# Side-chain replacements in a minibinder for a thioredoxin family protein

A tyrosine, with its broad ring and hydrogen-bonding hydroxyl, marked the site on the target, a thioredoxin family protein from Bacillota. It lay on a helix near the C-terminus, among basic and hydrophobic residues and beside a pair of strands. All structures and binding changes described here were computed from modelled interfaces, and none was measured.

Target sequence: MRYFAKDENIKKLIHANRVVIMQFGNNSCAPCAAVMAKLEAWRKKHSEVPMYYIPVEEFPNLSAQHGIFSIPAVCLYIDGKCALKIAGYFSLEEFLKKTERYLSIMQNQ

Starting binder, 90 residues: MDFKEIASSLSQEEIAELYLVFRELRKVYKSNKKEEAKKKAKKLVKKLFSGNSKLEKIALSLLNYFVKNGGEDGFLKVEIAFHSYLIDKN

Folding the sequences together gives this model.
Amino acid sequence: MRYFAKDENIKKLIHANRVVIMQFGNNSCAPCAAVMAKLEAWRKKHSEVPMYYIPVEEFPNLSAQHGIFSIPAVCLYIDGKCALKIAGYFSLEEFLKKTERYLSIMQNQ
Amino acid sequence: MDFKEIASSLSQEEIAELYLVFRELRKVYKSNKKEEAKKKAKKLVKKLFSGNSKLEKIALSLLNYFVKNGGEDGFLKVEIAFHSYLIDKN
């Protein structure tokens, strides 16, 4: 999973891809590492979906602007809009199931 | 038809589903003659919302409204409306 860099523009990444997943977290958050590992395992079947990791300690204003007030958080963006957002402790399985549903609609399946 | 009222009764996840389905329905109408497109669009709604009677009813109601009221670009209007109701970043 690629780390978001200071010289990048999150809006450009969101609009450049039809589908994008972003994880908000930090390096002292053990649950964030577990979520990242599950996302990477899921991406093996969905390699076309770009994923970015946003370290909230480096980007606190950006995280707040996206409505992220607890970590780990995971956002799905579709066509430039946030379609799904989960934060705190939640079912990542349910998030990924809904994501797969959206992908199947886009593939007309 | 009041897209704002419909959207106010829906979660962000449900709005995203309707947006995506109506984007696919617009492709059906672009690629087919009007009568065939109507038939294919109804089939696609029933297929994609199988097991979700709430969203199926909303989608069919919107589809029938635009077929009945003669709007050829009606699916684009639905698509734009639901896209606009997804939460945007400030």

In the starting model, binder helix 2 lay against target Tyr102 and its neighbours Lys98, Arg101, Ile105 and Met106, while the binder's tail met target Lys81. Each mutant was compared with the parent, meaning the best design so far. All replacements were made in the binder.

## p.Tyr19Arg and p.Asp88Asn

Relative to the parent, p.Tyr19Arg with p.Asp88Asn gave a far poorer predicted binder. The mutant could not be placed reliably on the target. In the helix, Tyr19 had packed against and hydrogen-bonded to target Asp79; in the tail, Asp88 had touched target Lys81. Arginine could in principle pair with aspartate, but cannot reproduce a ring's packing. The parent was retained.

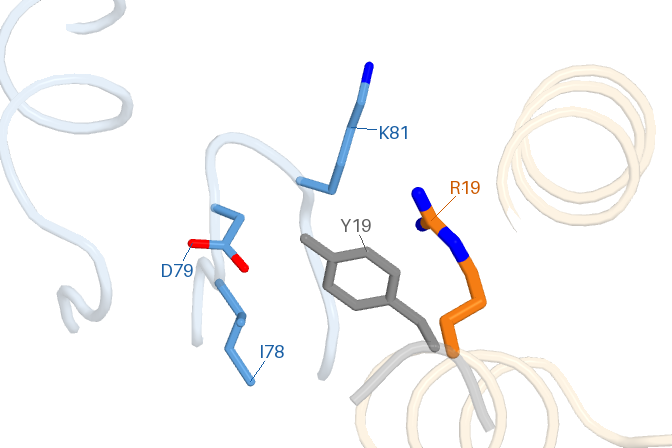
Close-up of p.Tyr19Arg with target Ile78, Asp79 and Lys81, showing the old side chain in gray, the new in orange and target residues in blue. Each close-up shows one of several predicted models, with close polar atoms joined by dashes; only those that persist from model to model count as bonds in the text.

## p.Val21Pro and p.Ile87Val

With p.Val21Pro and p.Ile87Val, affinity was expected to fall sharply, and no dependable complex emerged. Binder Val21 had rested on target Ile105, whereas Ile87 only grazed target Lys81 and Cys82. Proline lacks a backbone amide hydrogen and may have distorted helix 2. Neither replacement was kept.

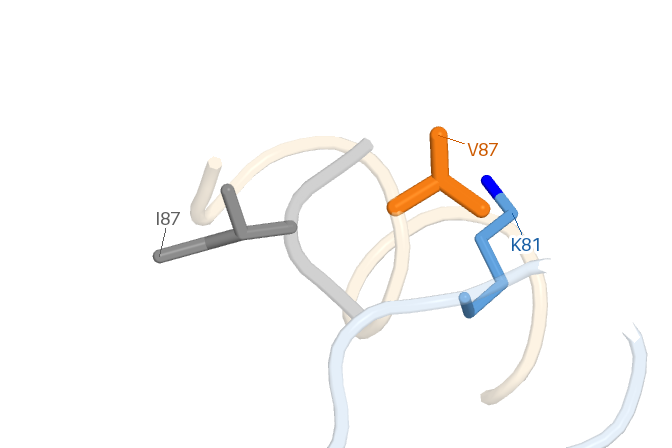
p.Ile87Val near target Lys81, overlaid on the parent's pose.

## p.Leu44Ala, p.Lys47Leu and p.Lys89Arg

The predicted consequence of p.Leu44Ala, p.Lys47Leu and p.Lys89Arg was a large loss of binding. The pose became uncertain, and the mutant was dropped. In binder helix 3, Leu44 and Lys47 had brushed target Asn108, while Lys89 in the tail had brushed target Gln65. Such marginal contacts did not explain the result.

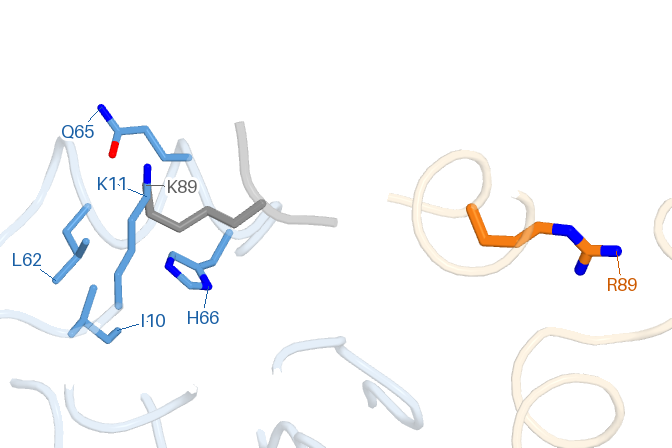
p.Lys89Arg near target Leu62, Gln65 and His66, overlaid on the parent's pose.

## p.Leu20Phe and p.Glu24Gln

The model's estimate was that p.Leu20Phe with p.Glu24Gln greatly weakened binding, leaving no credible pose. Binder Leu20 had nestled among target Ile78, Tyr102, Ile105 and Met106, with Glu24 also against Ile105. A rigid aromatic ring may have fitted this hydrophobic patch badly. The parent stood.

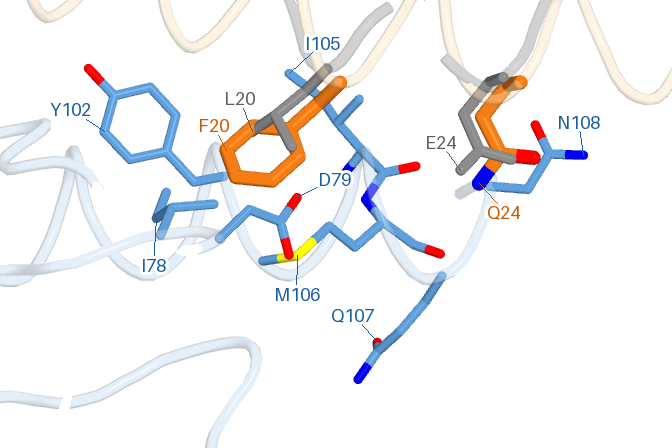
p.Leu20Phe and p.Glu24Gln near target Tyr102, Ile105 and Met106, overlaid on the parent's pose.

## p.Glu13Asp, p.Glu17Gln and p.Asp88Gln

According to the structural model, p.Glu13Asp, p.Glu17Gln and p.Asp88Gln greatly decreased binding, and the binder's position was unresolved. Its Glu13 and Glu17 had formed salt bridges with target Lys98 and Arg101, respectively, and its Asp88 had touched target Lys81. Shortening one acid and neutralizing the others may together have cost too much attraction to this basic surface. The set was discarded.

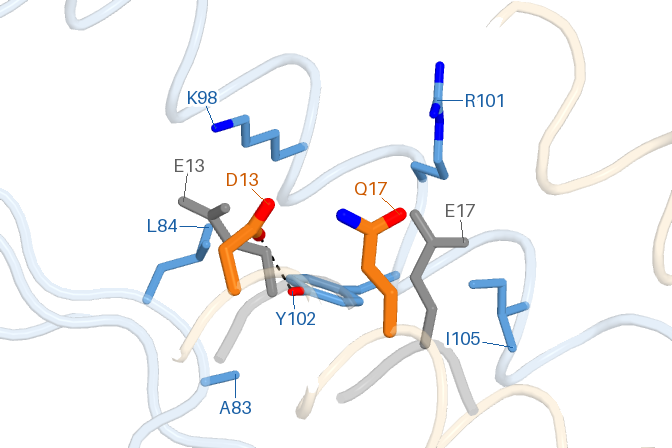
p.Glu13Asp and p.Glu17Gln with target Lys98, Arg101 and Tyr102.

## p.Glu13Gln, p.Glu17Arg and p.Lys89Phe

Carrying p.Glu13Gln, p.Glu17Arg and p.Lys89Phe, the binder was severely impaired in predicted binding and had no trustworthy pose. Neither new helix residue could form the old salt bridges, and Arg17 might have been repelled by target Arg101. Any effect of Phe89 in the tail could not be separated. The parent remained.

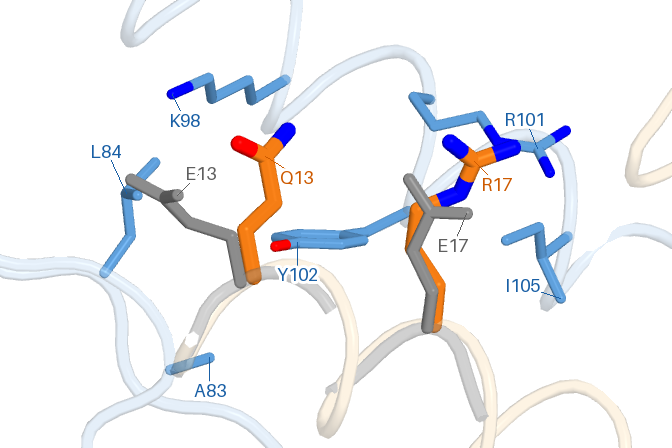
p.Glu13Gln and p.Glu17Arg near target Lys98 and Arg101, overlaid on the parent's pose.

## p.Glu17Asp, p.Leu20Met and p.Leu86Arg

Against the parent, p.Glu17Asp, p.Leu20Met and p.Leu86Arg made a much poorer predicted binder, without a settled pose. The mutant shortened the acid facing target Arg101, exchanged a branched side chain for a flexible one at the hydrophobic patch, and added positive charge where Leu86 had packed on target Lys81. Any of these might have contributed, and none was kept.

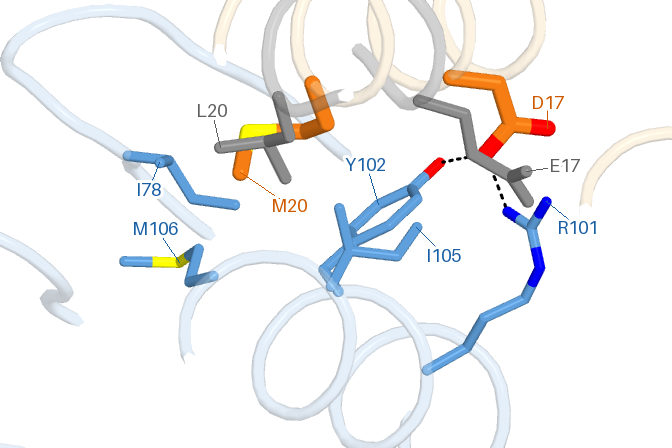
p.Leu20Met and p.Glu17Asp with target Arg101, Tyr102, Ile105 and Met106.

## p.Arg23Asp and p.Asn90Val

Given p.Arg23Asp and p.Asn90Val, affinity was expected to drop steeply. No reliable complex was found, and the parent stayed. Binder Arg23 had packed against target Arg18 despite their like charges, while terminal Asn90 hardly met the target. Aspartate offered the complementary charge, but perhaps too little surface for packing.

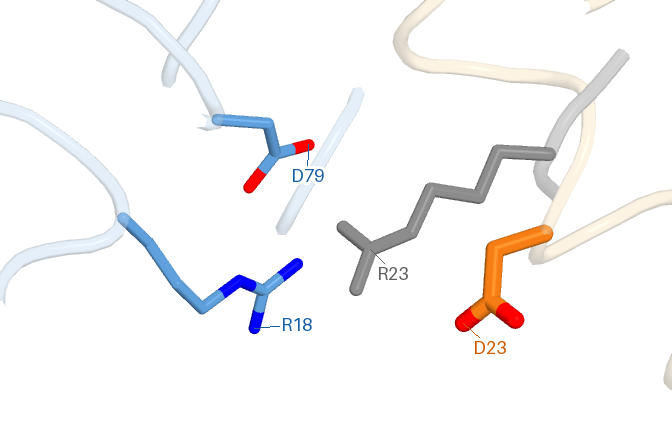
p.Arg23Asp near target Arg18 and Asp79, overlaid on the parent's pose.

## p.Glu17Arg and p.Glu24Leu

For p.Glu17Arg with p.Glu24Leu, the computed result was a large loss of binding, with the pose in doubt. Leucine might have suited target Ile105, which binder Glu24 had touched, but Arg17 again put positive charge in place of target Arg101's salt-bridge partner. The pair was set aside.

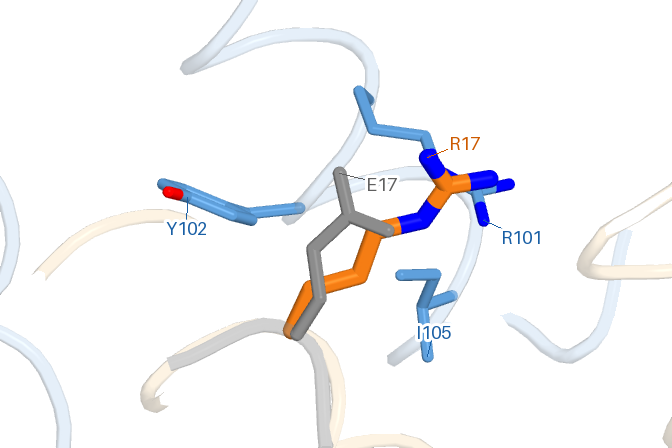
p.Glu17Arg near target Arg101, Tyr102 and Ile105, overlaid on the parent's pose.

## p.Glu24Gln and p.Lys89Phe

The prediction was that p.Glu24Gln with p.Lys89Phe greatly strengthened binding, and this mutant became the parent. Where Lys89 had skimmed target Gln65, Phe89 packed among target Ile10, Ile14, Leu62, His66 and Tyr77, a largely nonpolar setting suited to its ring. Binder Gln24 hydrogen-bonded to the backbone of target Asn108 and Gln109, while Leu20 and Val21 loosened from target Ile105. Both replacements had appeared in unfavorable mutants, so their companions evidently mattered.

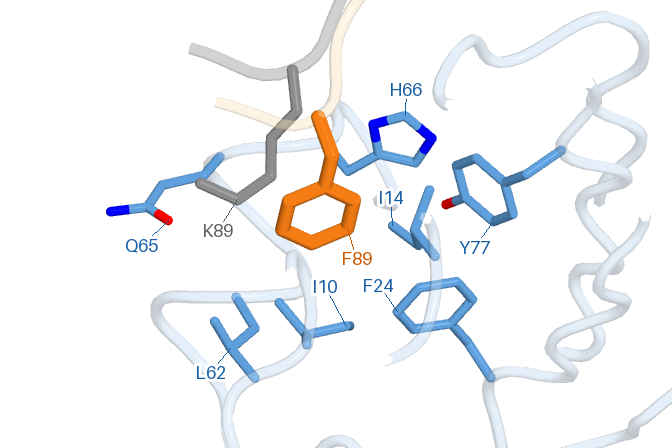
p.Lys89Phe with target Ile10, Ile14, Leu62, His66 and Tyr77.

## p.Glu17Gln, p.Val21Thr and p.Phe89Lys

In the structural model, p.Glu17Gln, p.Val21Thr and p.Phe89Lys markedly decreased binding and left no convincing pose. The mutant gave up the new aromatic packing and the charge facing target Arg101, and made position 21 polar beside target Ile105. Losing the ring was a plausible but unproven cause. The parent was kept.

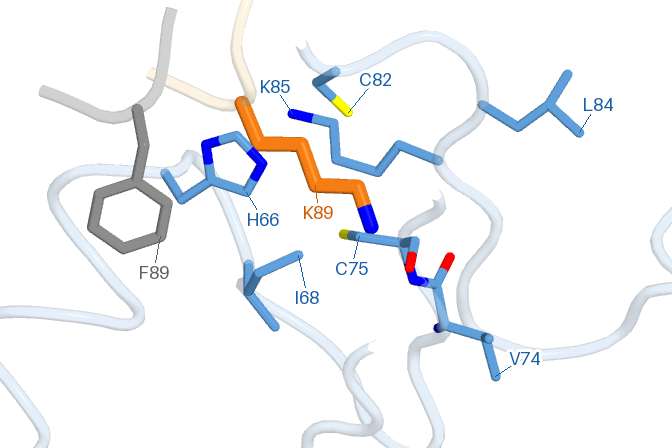
p.Phe89Lys near target His66, Cys82 and Lys85, overlaid on the parent's pose.

## p.Glu13Asp, p.Ala16Val and p.Leu86Val

Bearing p.Glu13Asp, p.Ala16Val and p.Leu86Val, the binder improved in predicted binding and became the parent. Its Asp13 gave up the salt bridge to target Lys98, but packed on and hydrogen-bonded to Tyr102. The larger Val16 reached the same ring, whereas Ala16 had touched target Ala83. Binder Val86 kept the packing on target Lys81 and added a backbone hydrogen bond. Elsewhere, Leu20 regained target Ile105 as contacts with target Gln109 receded. A closer fit around the tyrosine may have contributed.

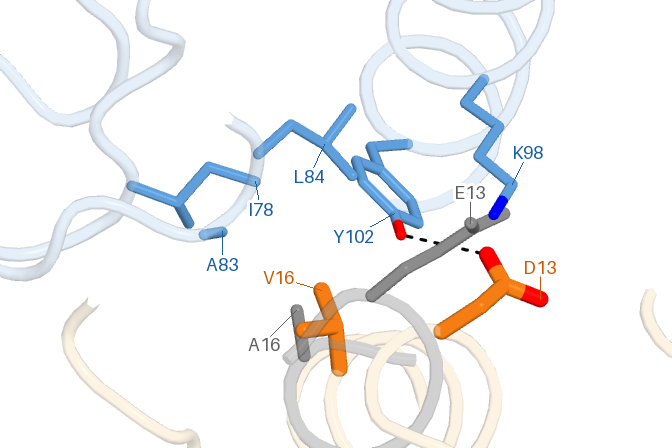
p.Glu13Asp and p.Ala16Val with target Ala83, Lys98 and Tyr102.

## p.Gln12Lys and p.Glu17Asp

Compared with the parent, p.Gln12Lys with p.Glu17Asp produced a far poorer predicted binder, which was dropped. Its Lys12 lost glutamine's hydrogen bond to the backbone of target Ala83. The shorter Asp17 still paired with target Arg101 but no longer packed on Tyr102 or Ile105. Binder Asp13 also traded its hydrogen bond to the tyrosine for a salt bridge with target Lys98. Charge pairing apparently could not make up for fit.

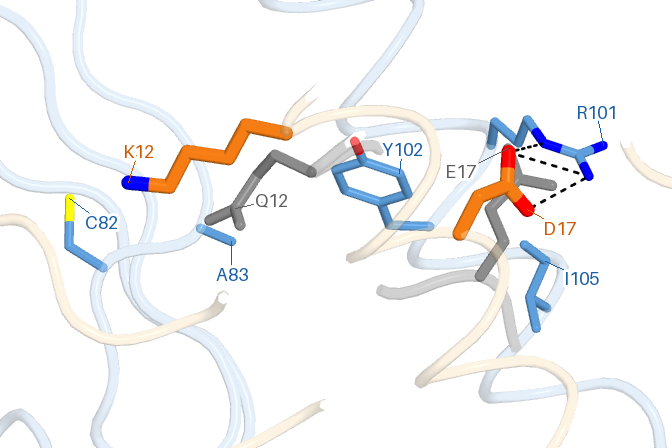
p.Glu17Asp and p.Gln12Lys with target Ala83, Arg101, Tyr102 and Ile105.

## p.Leu20Ala and p.Phe49Tyr

After p.Leu20Ala and p.Phe49Tyr, affinity was expected to decrease greatly, and the pose was indeterminate. Alanine probably could not fill the space that binder Leu20 occupied against target Tyr102, Ile105 and Met106. Phe49, in helix 3, had only grazed target Arg101. Neither replacement went forward.

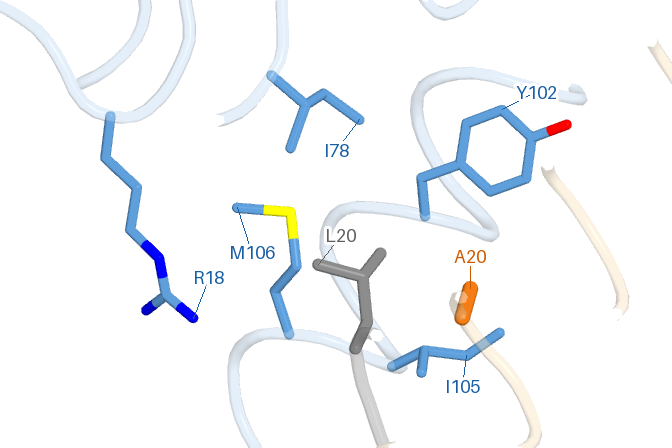
p.Leu20Ala with target Tyr102, Ile105 and Met106.

## p.Leu20Tyr and p.Arg23Val

The modelled effect of p.Leu20Tyr with p.Arg23Val was a heavy loss of binding, with no secure placement. Tyrosine brought bulk and a hydroxyl to the hydrophobic patch. Valine could not maintain the salt bridge that binder Arg23 had by then formed with target Asp79, and offered less surface to target Arg18. The parent held.

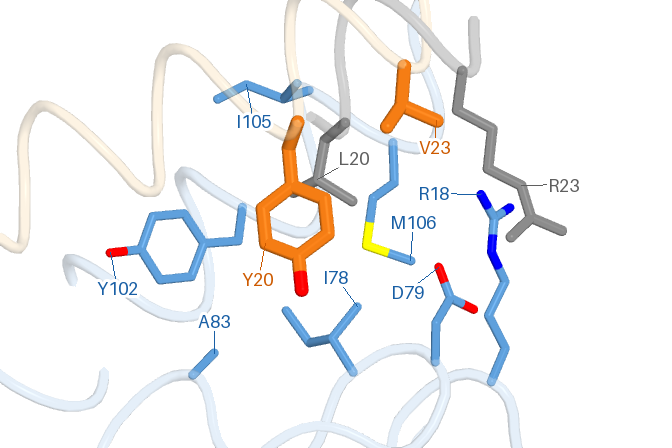
p.Leu20Tyr and p.Arg23Val with target Arg18, Asp79, Tyr102 and Ile105.

## p.Val16Ile, p.Glu17Gln and p.Arg23Tyr

By the model's reckoning, p.Val16Ile, p.Glu17Gln and p.Arg23Tyr strengthened binding, making this mutant the parent. The longer Ile16 reached target Ala83 as well as Tyr102. Binder Gln17 exchanged the salt bridge to target Arg101 for a hydrogen bond and, unlike aspartate, preserved the packing on Tyr102 and Ile105. Binder Tyr23 lost the pairing with target Asp79 but lay against Arg18 without charge repulsion. Earlier mutants containing Gln17 had fared badly, so credit belonged to the combination.

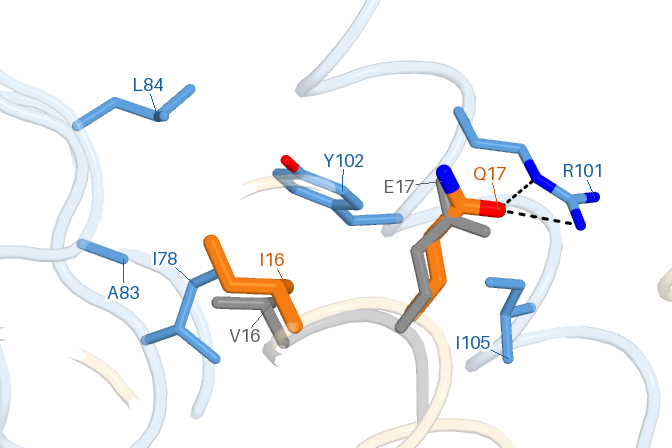
p.Glu17Gln and p.Val16Ile with target Ala83, Arg101, Tyr102 and Ile105.

## p.Leu44Ile, p.Phe49Tyr and p.Asp88Glu

According to the model, p.Leu44Ile, p.Phe49Tyr and p.Asp88Glu sharply decreased binding, and they were not retained. Binder Ile44 made no stable contact, and Tyr49 remained peripheral. Glu88 formed a salt bridge with target Lys81 but lost aspartate's hydrogen bond to the backbone of target Cys82. Binder His83 also lost hydrogen bonds to target Asp79 and Lys81, suggesting a disturbed fit along the strand.

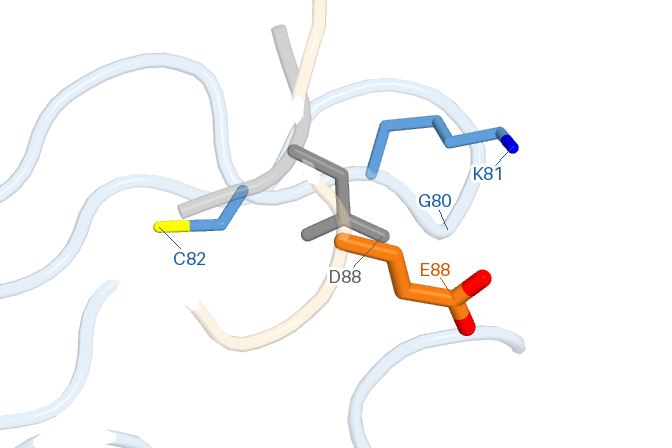
p.Asp88Glu with target Gly80, Lys81 and Cys82.

## p.Tyr23Thr, p.Lys47Tyr and p.Asp88Leu

Carrying p.Tyr23Thr, p.Lys47Tyr and p.Asp88Leu, the binder was impaired in predicted binding, and the parent was kept. Its Thr23 touched and hydrogen-bonded to target Arg18, and Tyr47 packed on target Asn108. However, nonpolar Leu88 lost aspartate's contacts, and binder Val86 and Phe89 lost backbone hydrogen bonds to target Lys81 and Cys82, respectively. The loosened tail probably outweighed the new contacts.

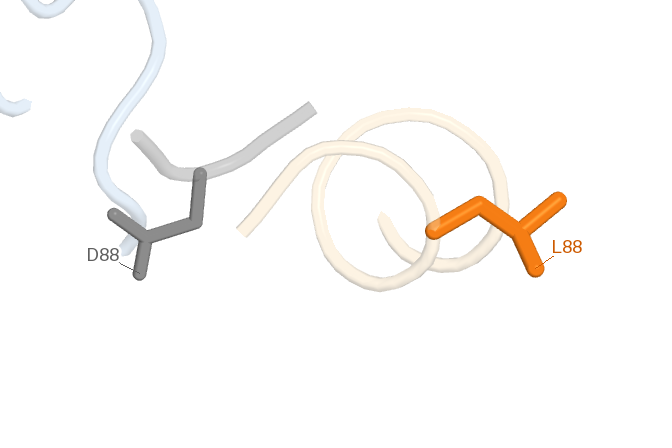
p.Asp88Leu, with the parent overlaid on the mutant's pose and no target residue near enough to draw.

## The final design

The best design carried p.Glu13Asp, p.Ala16Ile, p.Glu17Gln, p.Arg23Tyr, p.Glu24Gln, p.Leu86Val and p.Lys89Phe. It had a confidently modelled interface and far better predicted binding than the starting binder.

Final sequence: MDFKEIASSLSQDEIIQLYLVFYQLRKVYKSNKKEEAKKKAKKLVKKLFSGNSKLEKIALSLLNYFVKNGGEDGFLKVEIAFHSYVIDFN

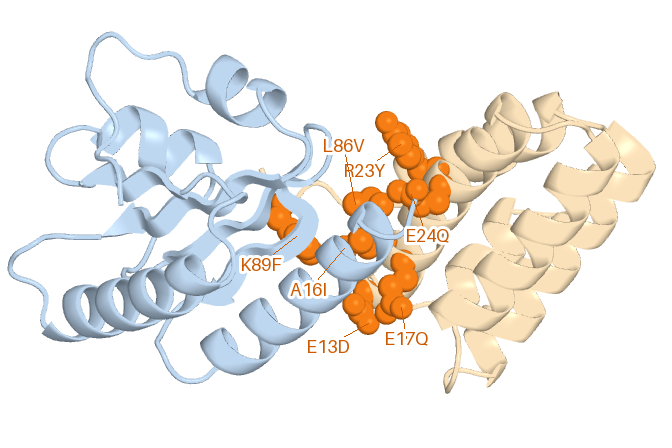
The final complex, with the target pale blue, the binder pale orange and side chains differing from the start as orange spheres.

Because replacements were always combined, preferences at individual positions remained inferences. In binder helix 2, the predictions favored surrounding target Tyr102 with a short hydrogen-bonding Asp13, a branched hydrophobic Ile16 and a Gln17 long enough to pack while bonding to target Arg101. They favored Leu20 and Val21 against target Ile105, with neutral Gln24 reaching target Met106. Gln12 bonded to the backbone of target Ala83, while the rings of Tyr19 and Tyr23 met target Asp79 and Arg18, respectively.

Along the target's strand, the predictions favored hydrogen bonds from binder His83, Val86, Asp88 and Phe89. The phenylalanine had shifted from its first setting to pack on target Cys82, Ala83 and Lys85.

Predicted binding fell in every mutant that replaced binder Leu20 or Asp88, placed arginine or aspartate at position 17, or put proline in helix 2. Overall, the models favored close packing and hydrogen bonds to the target's backbone over salt bridges gained at their expense.